# Shaping a nanobody against a DUF1027 protein

A methionine at the very start of the target chain lies against several nanobody side chains, anchoring one end of a site built from strands, loops and a helix. The target is a DUF1027 domain-containing protein from the Terrabacteria group, possibly just one domain of it. All structures and binding effects here are inferred by computation, not observed.

Target: MIIETEVGSFEIVKNYRDAFDITKFVERYVDVAFDRYTYIVGDMASDILRLRGFSQDPKGVNGYKKIPDYINESCNHNCPFYVLKRIKKEQVKV

Starting nanobody: QVQLQESGGGLVQAGGSLRLSCAASGSNLSNHPMGWYRQAPGKEREFVAGISSKGYKLYADSVKGRFTISRDNAKNTVYLQMNSLKPEDTAVYYCAVKRDPAAGFMALVTMRGLYWGQGTQVTVSS

Modelled complex:
Amino acid sequence: MIIETEVGSFEIVKNYRDAFDITKFVERYVDVAFDRYTYIVGDMASDILRLRGFSQDPKGVNGYKKIPDYINESCNHNCPFYVLKRIKKEQVKV
Amino acid sequence: QVQLQESGGGLVQAGGSLRLSCAASGSNLSNHPMGWYRQAPGKEREFVAGISSKGYKLYADSVKGRFTISRDNAKNTVYLQMNSLKPEDTAVYYCAVKRDPAAGFMALVTMRGLYWGQGTQVTVSS
């Protein structure tokens, strides 16, 4: 499932318990905080959407392979969450 | 009552293009999420593309990069531009509108609470 927004295009990799709300995602998105990240995790652990970026480098401090540990530490059982993967646009030559 | 009428279907060769239109009558649908769906013979109806009232777009993986959804609120019409068509795109294509404009945009994928059009046949020959 692919979403297109003014903050970018993303593949919805995971959408546990229908957590993804595109309007709230766009409202919470801050370009200086998230543009560098390939993966964005949103969770509702405190009933408020929280976003966190993860890099495509699996061995980095914020590597995408740490997403499961982040969810286990930050979400209890049944916490709604989602994982987005950024898609590069083909018209980078502008 | 809201009525949805699809048009622009037909026979096209693989690699070709078609543009489908969905004209709405009986109500202004500019505040409503709308989507395109397809059903091949003997298969379940599947989501193809959706567009929110704010212009956010949603695509099934199978049509990524080939299909583009758009809307023209002045004409109460939604479009599906289909490029690089493949034989597996052969189906009856339906447009639909979410009855409740306050319902979640992602609910287009679950096909709940939709008002359906009549469908238009798209046939892609090799």

Numbering is sequential along each chain. Swaps are always in the binder, and each design is compared with the working design, the best so far.

Initially, binder Phe47, Leu58 and Val109 touch target Met1, whose backbone hydrogen-bonds to binder Asp61. The binder's CDR2 loop pairs with a target strand, while its CDR3 loop reaches target Ile12, Phe20 and Ile22.

## Design 1

Problem: How does Tyr56Arg+Leu58Asp+Tyr59Trp, all in CDR2, compare with the start?

Solution: It ranks far worse, with no reliable binding pose. Binder Tyr56 had rested on target Thr5, Glu6, Ile22 and Val26, Leu58 on target Met1, and Tyr59 had paired with the backbone of target Ile2. Charges probably suit the largely nonpolar contacts poorly, though no swap is isolated.

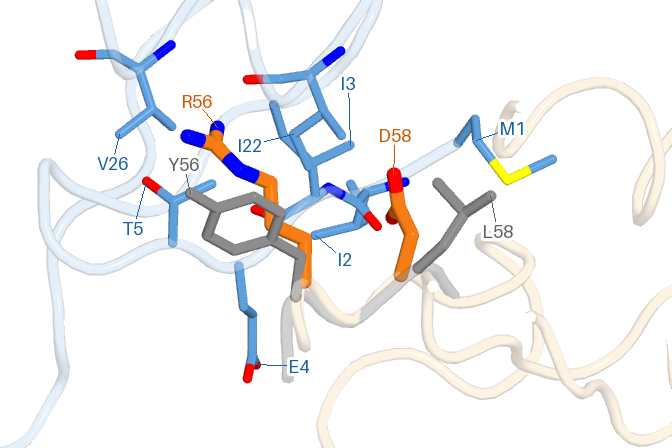
Tyr56Arg and Leu58Asp laid onto the earlier pose near target Met1, Ile22 and Val26, with old side chains gray, new ones orange and target residues blue. Only one of the repeated predictions is pictured each time, with dashes for its possible hydrogen bonds; only those that persist from model to model count as bonds in the text.

## Design 2

Problem: What follows from Asn28Thr+Tyr56Trp+Gly104Asp, one swap in each CDR?

Solution: It outperforms the start in silico and becomes the working design. Binder Trp56 keeps the tyrosine's contacts, reaches target Thr23 and hydrogen-bonds to target Glu6, while binder Met106 loses target Ile12. Positions 28 and 104 make no steady contact before or after. The broader ring plausibly helps, but the gain belongs to the whole set.

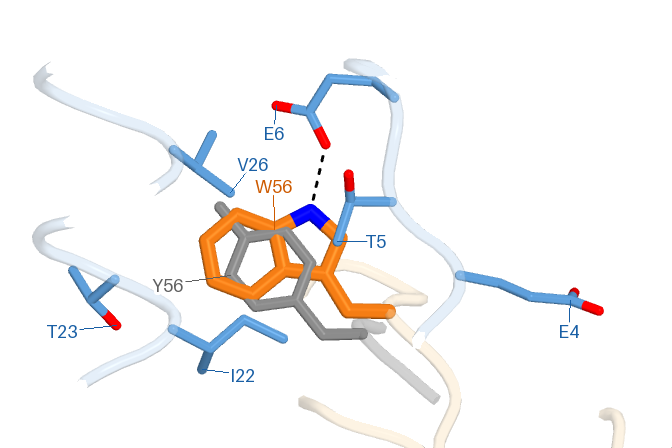
Tyr56Trp beside target Thr5, Glu6, Ile22, Thr23 and Val26.

## Design 3

Problem: How does Trp56Gln+Leu58Ile+Met106Trp fare?

Solution: Predicted affinity is far lower, and the pose is uncertain. Glutamine lacks the flat ring that covered target Ile22 and Val26. Isoleucine branches closer to the backbone than the leucine that touched target Met1 and Ile3, and tryptophan may crowd target Phe20 where flexible Met106 fitted. Any of these could contribute.

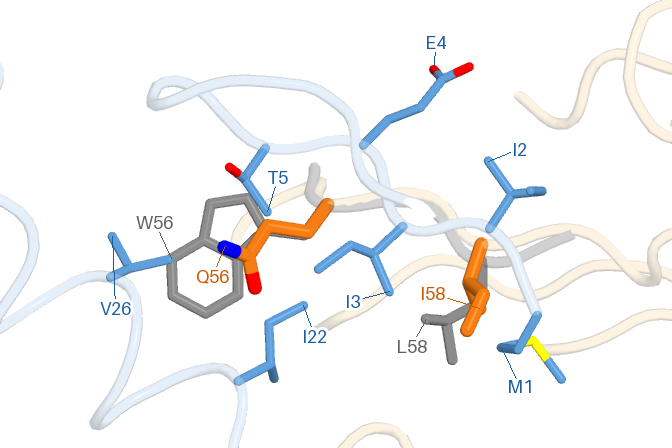
Trp56Gln and Leu58Ile laid onto the earlier pose near target Met1, Ile3, Ile22 and Val26.

## Design 4

Problem: What does Val109Leu, in CDR3, do alone?

Solution: It ranks about the same and is not kept. Leucine touches target Met1 as valine did, while binder Leu58 loses target Ile3. The extra carbon seems to add little to an existing hydrophobic contact.

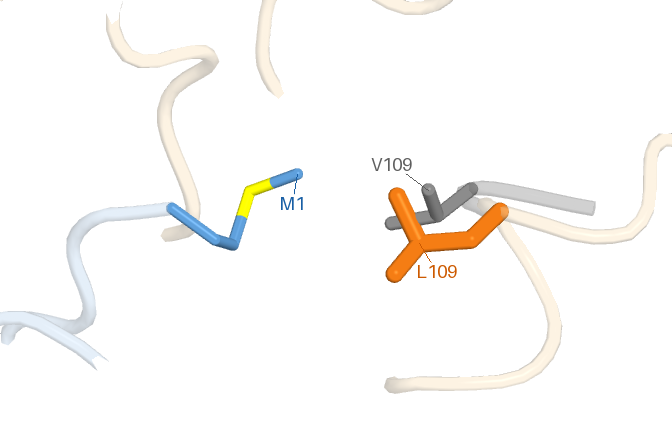
Val109Leu beside target Met1.

## Design 5

Problem: Where does Lys57Ile+Leu58Lys+Tyr59Glu, a run of CDR2 swaps, rank?

Solution: It is far inferior by the score, with no dependable pose. Binder Lys57 and Tyr59 had formed backbone hydrogen bonds with target Glu4 and Ile2. Such bonds need no particular side chain, so likelier problems are lysine beside target Met1 and glutamate replacing the ring that lay on acidic target Glu4.

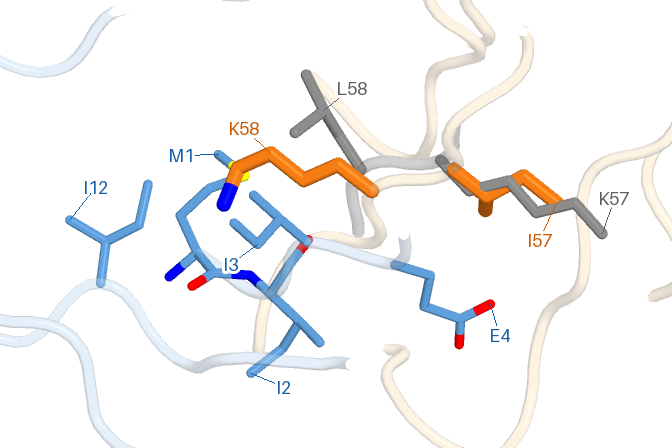
Lys57Ile and Leu58Lys laid onto the earlier pose near target Met1, Ile2, Ile3 and Glu4.

## Design 6

Problem: What is the effect of Pro33Asn+Met34Val+Ser53Gly, in CDR1 and CDR2?

Solution: It ranks better and becomes the working design. None of these positions touches the target steadily, before or after, so contacts do not explain the gain. Altered loop shape is one possibility.

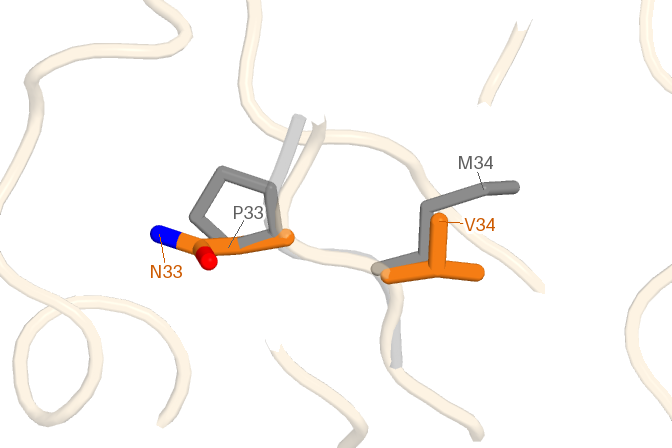
Pro33Asn and Met34Val, with no target residue close enough to draw.

## Design 7

Problem: How does Leu58Met+Phe105Lys+Val109Leu perform?

Solution: It underperforms heavily in silico, and no trustworthy pose emerges. Binder Phe105 had lain against target Ile22, a nonpolar partner with nothing to offer lysine's charge. Because Val109Leu alone was neutral, suspicion falls on that lysine or on the methionine replacing Leu58 against target Met1 and Ile3.

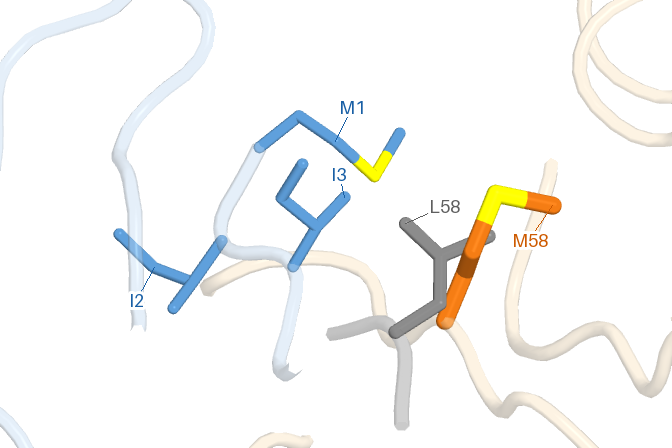
Leu58Met beside target Met1, Ile2 and Ile3.

## Design 8

Problem: Does Lys57Arg, in CDR2, change the ranking?

Solution: The ranking is essentially unchanged, so lysine stays. Arginine keeps the backbone bond to target Glu4 and adds side-chain contact and a salt bridge with it. Ion pairs compete with water, which may explain why this one earns so little.

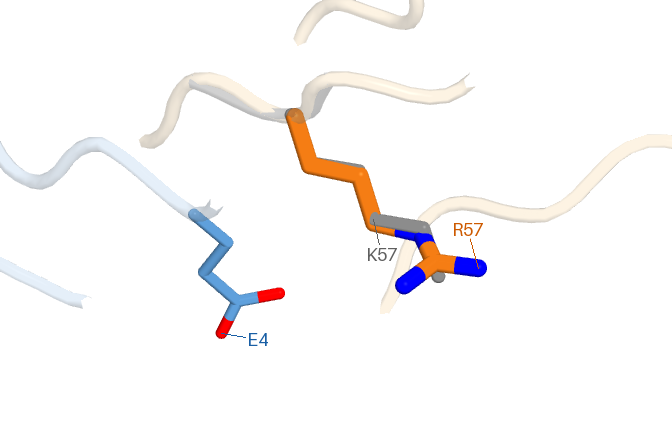
Lys57Arg beside target Glu4.

## Design 9

Problem: What happens with Lys57Arg+Tyr59Pro+Val109Leu?

Solution: Predicted affinity falls steeply, and the binder cannot be placed with confidence. The swaps at 57 and 109 were each neutral alone, which points to Pro59. Proline lacks a backbone NH and fits strands poorly, so it probably disrupts pairing with target Ile2. It also removes the ring that lay on target Glu4.

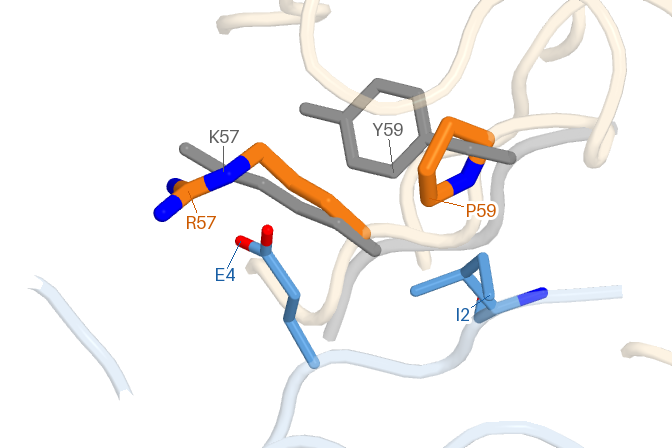
Tyr59Pro and Lys57Arg laid onto the earlier pose near target Ile2 and Glu4.

## Design 10

Problem: How does Lys57Gln+Tyr59Asn+Val109Trp compare?

Solution: It ranks far worse and lacks a convincing pose. Glutamine and asparagine could still pair with the target backbone, but asparagine cannot cover target Glu4 as tyrosine did. Tryptophan may also be too bulky for valine's place against target Met1. These effects cannot be separated.

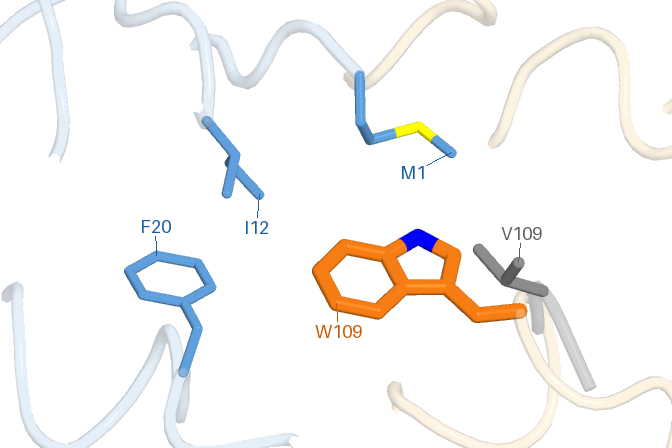
Val109Trp laid onto the earlier pose near target Met1, Ile12 and Phe20.

## Design 11

Problem: What does Phe105Leu, in CDR3, do alone?

Solution: Predicted affinity is far higher, and this becomes the working design. Leucine keeps the contact with target Ile22. Neighbouring binder Asp104 now lies against target Asp21 and Ile22 and hydrogen-bonds to the latter's backbone. The smaller hydrophobic side chain apparently lets the loop settle closer to the helix.

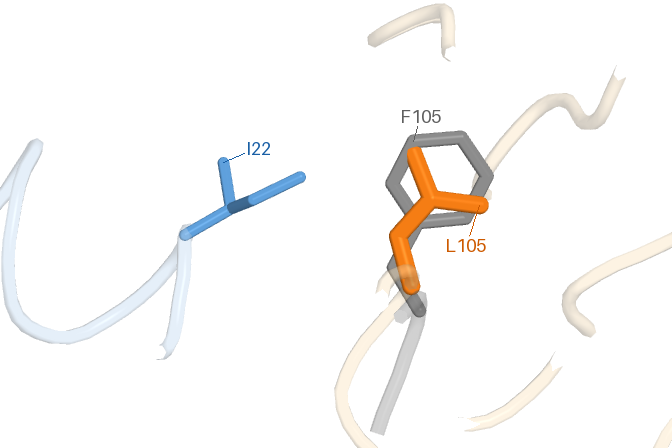
Phe105Leu beside target Ile22.

## Design 12

Problem: How does Val109Leu fare with Leu105 in place?

Solution: It is again about level by the score, and valine stays. Both side chains touch target Met1, which suggests that either modest aliphatic group serves here.

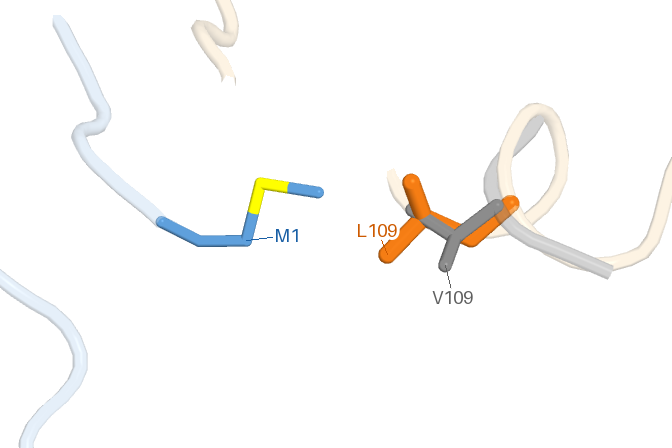
Val109Leu next to target Met1.

## Design 13

Problem: What comes of Gly55Leu+Val109Leu+Leu114Ala?

Solution: Predicted affinity is about the same, and the swaps are dropped. Binder positions 55 and 114 have no steady target contact in either version. Leu109 now only grazes target Met1, hinting that this contact can loosen at little cost.

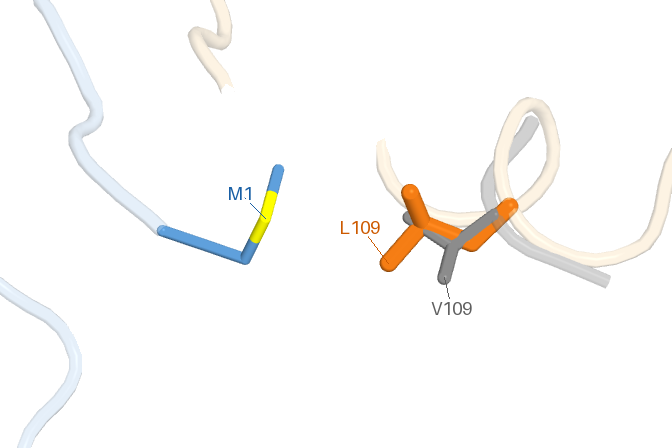
Val109Leu near target Met1.

## Design 14

Problem: Where does Lys57Tyr+Asp104His+Met106Asp rank?

Solution: It is far inferior by the score, with no well-defined pose. Binder Met106 had touched target Ile12, Phe20 and Ile22, a hydrophobic patch where aspartate would probably be costly. Histidine may also fail to reproduce Asp104's hydrogen bonds to target Ile22 and Thr23. The part played by Tyr57, opposite target Glu4, is unknown.

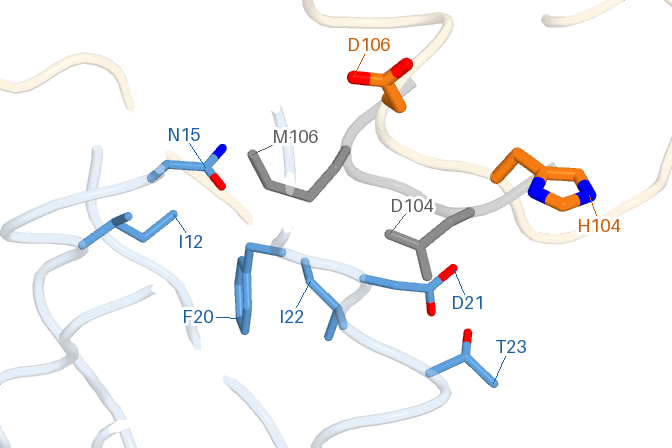
Asp104His and Met106Asp laid onto the earlier pose near target Ile12, Phe20, Asp21, Ile22 and Thr23.

## Design 15

Problem: What is the effect of Ala102Arg, in CDR3?

Solution: It performs about equally in silico and is not adopted. Neither residue contacts the target steadily, so the added charge seems to find no partner.

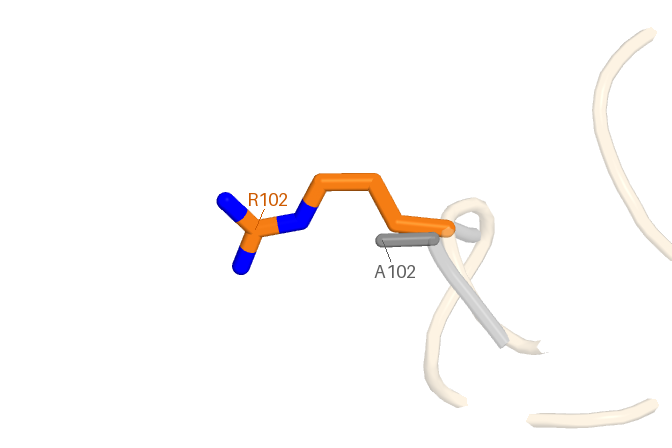
Ala102Arg, with no target residue close enough to draw.

## Design 16

Problem: How does Asp100Asn, also in CDR3, compare?

Solution: It ranks about level, so aspartate stays. Neither side chain makes steady target contact, and removing the charge appears unimportant.

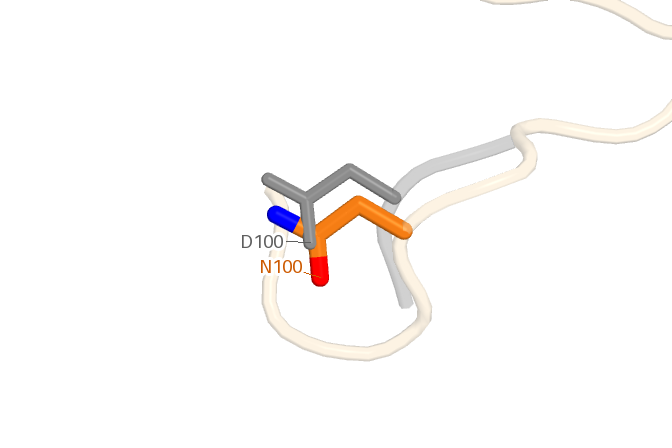
Asp100Asn, with no target residue within drawing range.

## Design 17

Problem: What follows from Trp56Lys+Leu58Arg+Asp104Val?

Solution: It underperforms by a wide margin in silico, leaving the pose unresolved. Positive charges replace the binder's nonpolar contacts with target Ile22, Val26 and Met1. Valine ends the like-charge pairing with target Asp21, but its side chain cannot hydrogen-bond to target Ile22 or Thr23. Each loss could matter.

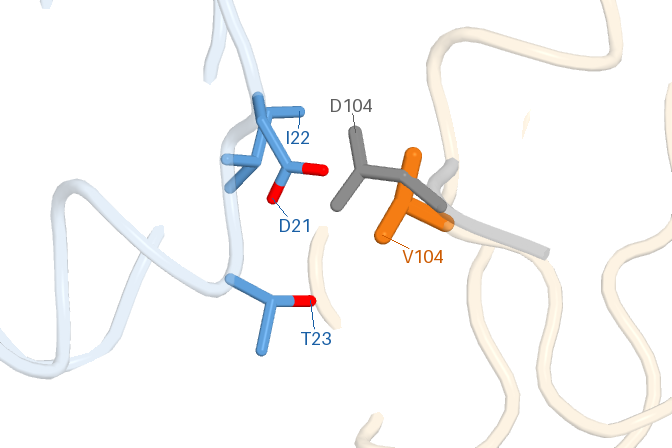
Asp104Val laid onto the earlier pose near target Asp21, Ile22 and Thr23.

## Design 18

Problem: How does Trp56Tyr+Asp104Ser+Thr110Asn fare?

Solution: Predicted affinity is far lower. Tyr56 still covers target Thr5, Ile22, Thr23 and Val26 but lacks the hydrogen bond to target Glu6. Ser104 keeps none of the aspartate's contacts, and binder Met106 loses target Ile22. Position 110 makes no steady contact either way. The lost hydrogen bonds are a likely cause, though no swap is isolated.

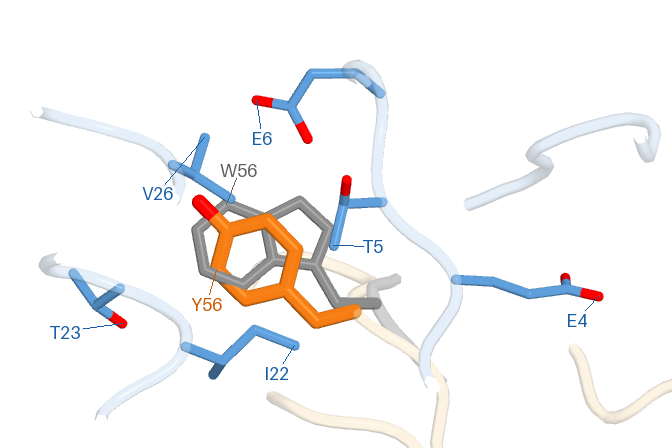
Trp56Tyr beside target Thr5, Glu6, Ile22, Thr23 and Val26.

## What this target wants

The best overall is design 11, which carries Asn28Thr+Pro33Asn+Met34Val+Ser53Gly+Tyr56Trp+Gly104Asp+Phe105Leu. It ranks far better than the start, and its interface is confidently predicted.

Final nanobody: QVQLQESGGGLVQAGGSLRLSCAASGSTLSNHNVGWYRQAPGKEREFVAGISGKGWKLYADSVKGRFTISRDNAKNTVYLQMNSLKPEDTAVYYCAVKRDPAADLMALVTMRGLYWGQGTQVTVSS

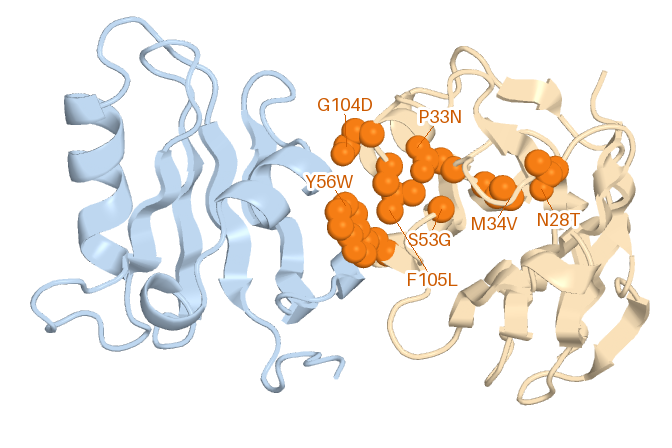
The whole final complex, with the target pale blue, the binder pale orange and side chains that differ from the start as orange spheres.

At the target's first strand, the predictions favor backbone pairing through binder positions 57 and 59, with lysine or arginine at 57 and tyrosine retained at 59. Around target Met1, they favor nonpolar cover from binder Phe47, Leu58 and valine or leucine at 109.

At the helix, they favor binder Trp56, which spans target Ile22, Thr23 and Val26 and bonds to target Glu6. Leucine over phenylalanine at binder position 105 is the only gain traced to a single swap. Beside it, the predictions favor Asp104, hydrogen-bonded to target Ile22 and Thr23 despite nearby target Asp21, and flexible, nonpolar Met106 against target Ile12 and Phe20.

The predictions argue against charges at binder positions 56, 58, 105 and 106, proline at 59, and giving up Asp104's hydrogen bonds, although all these warnings come from combined swaps.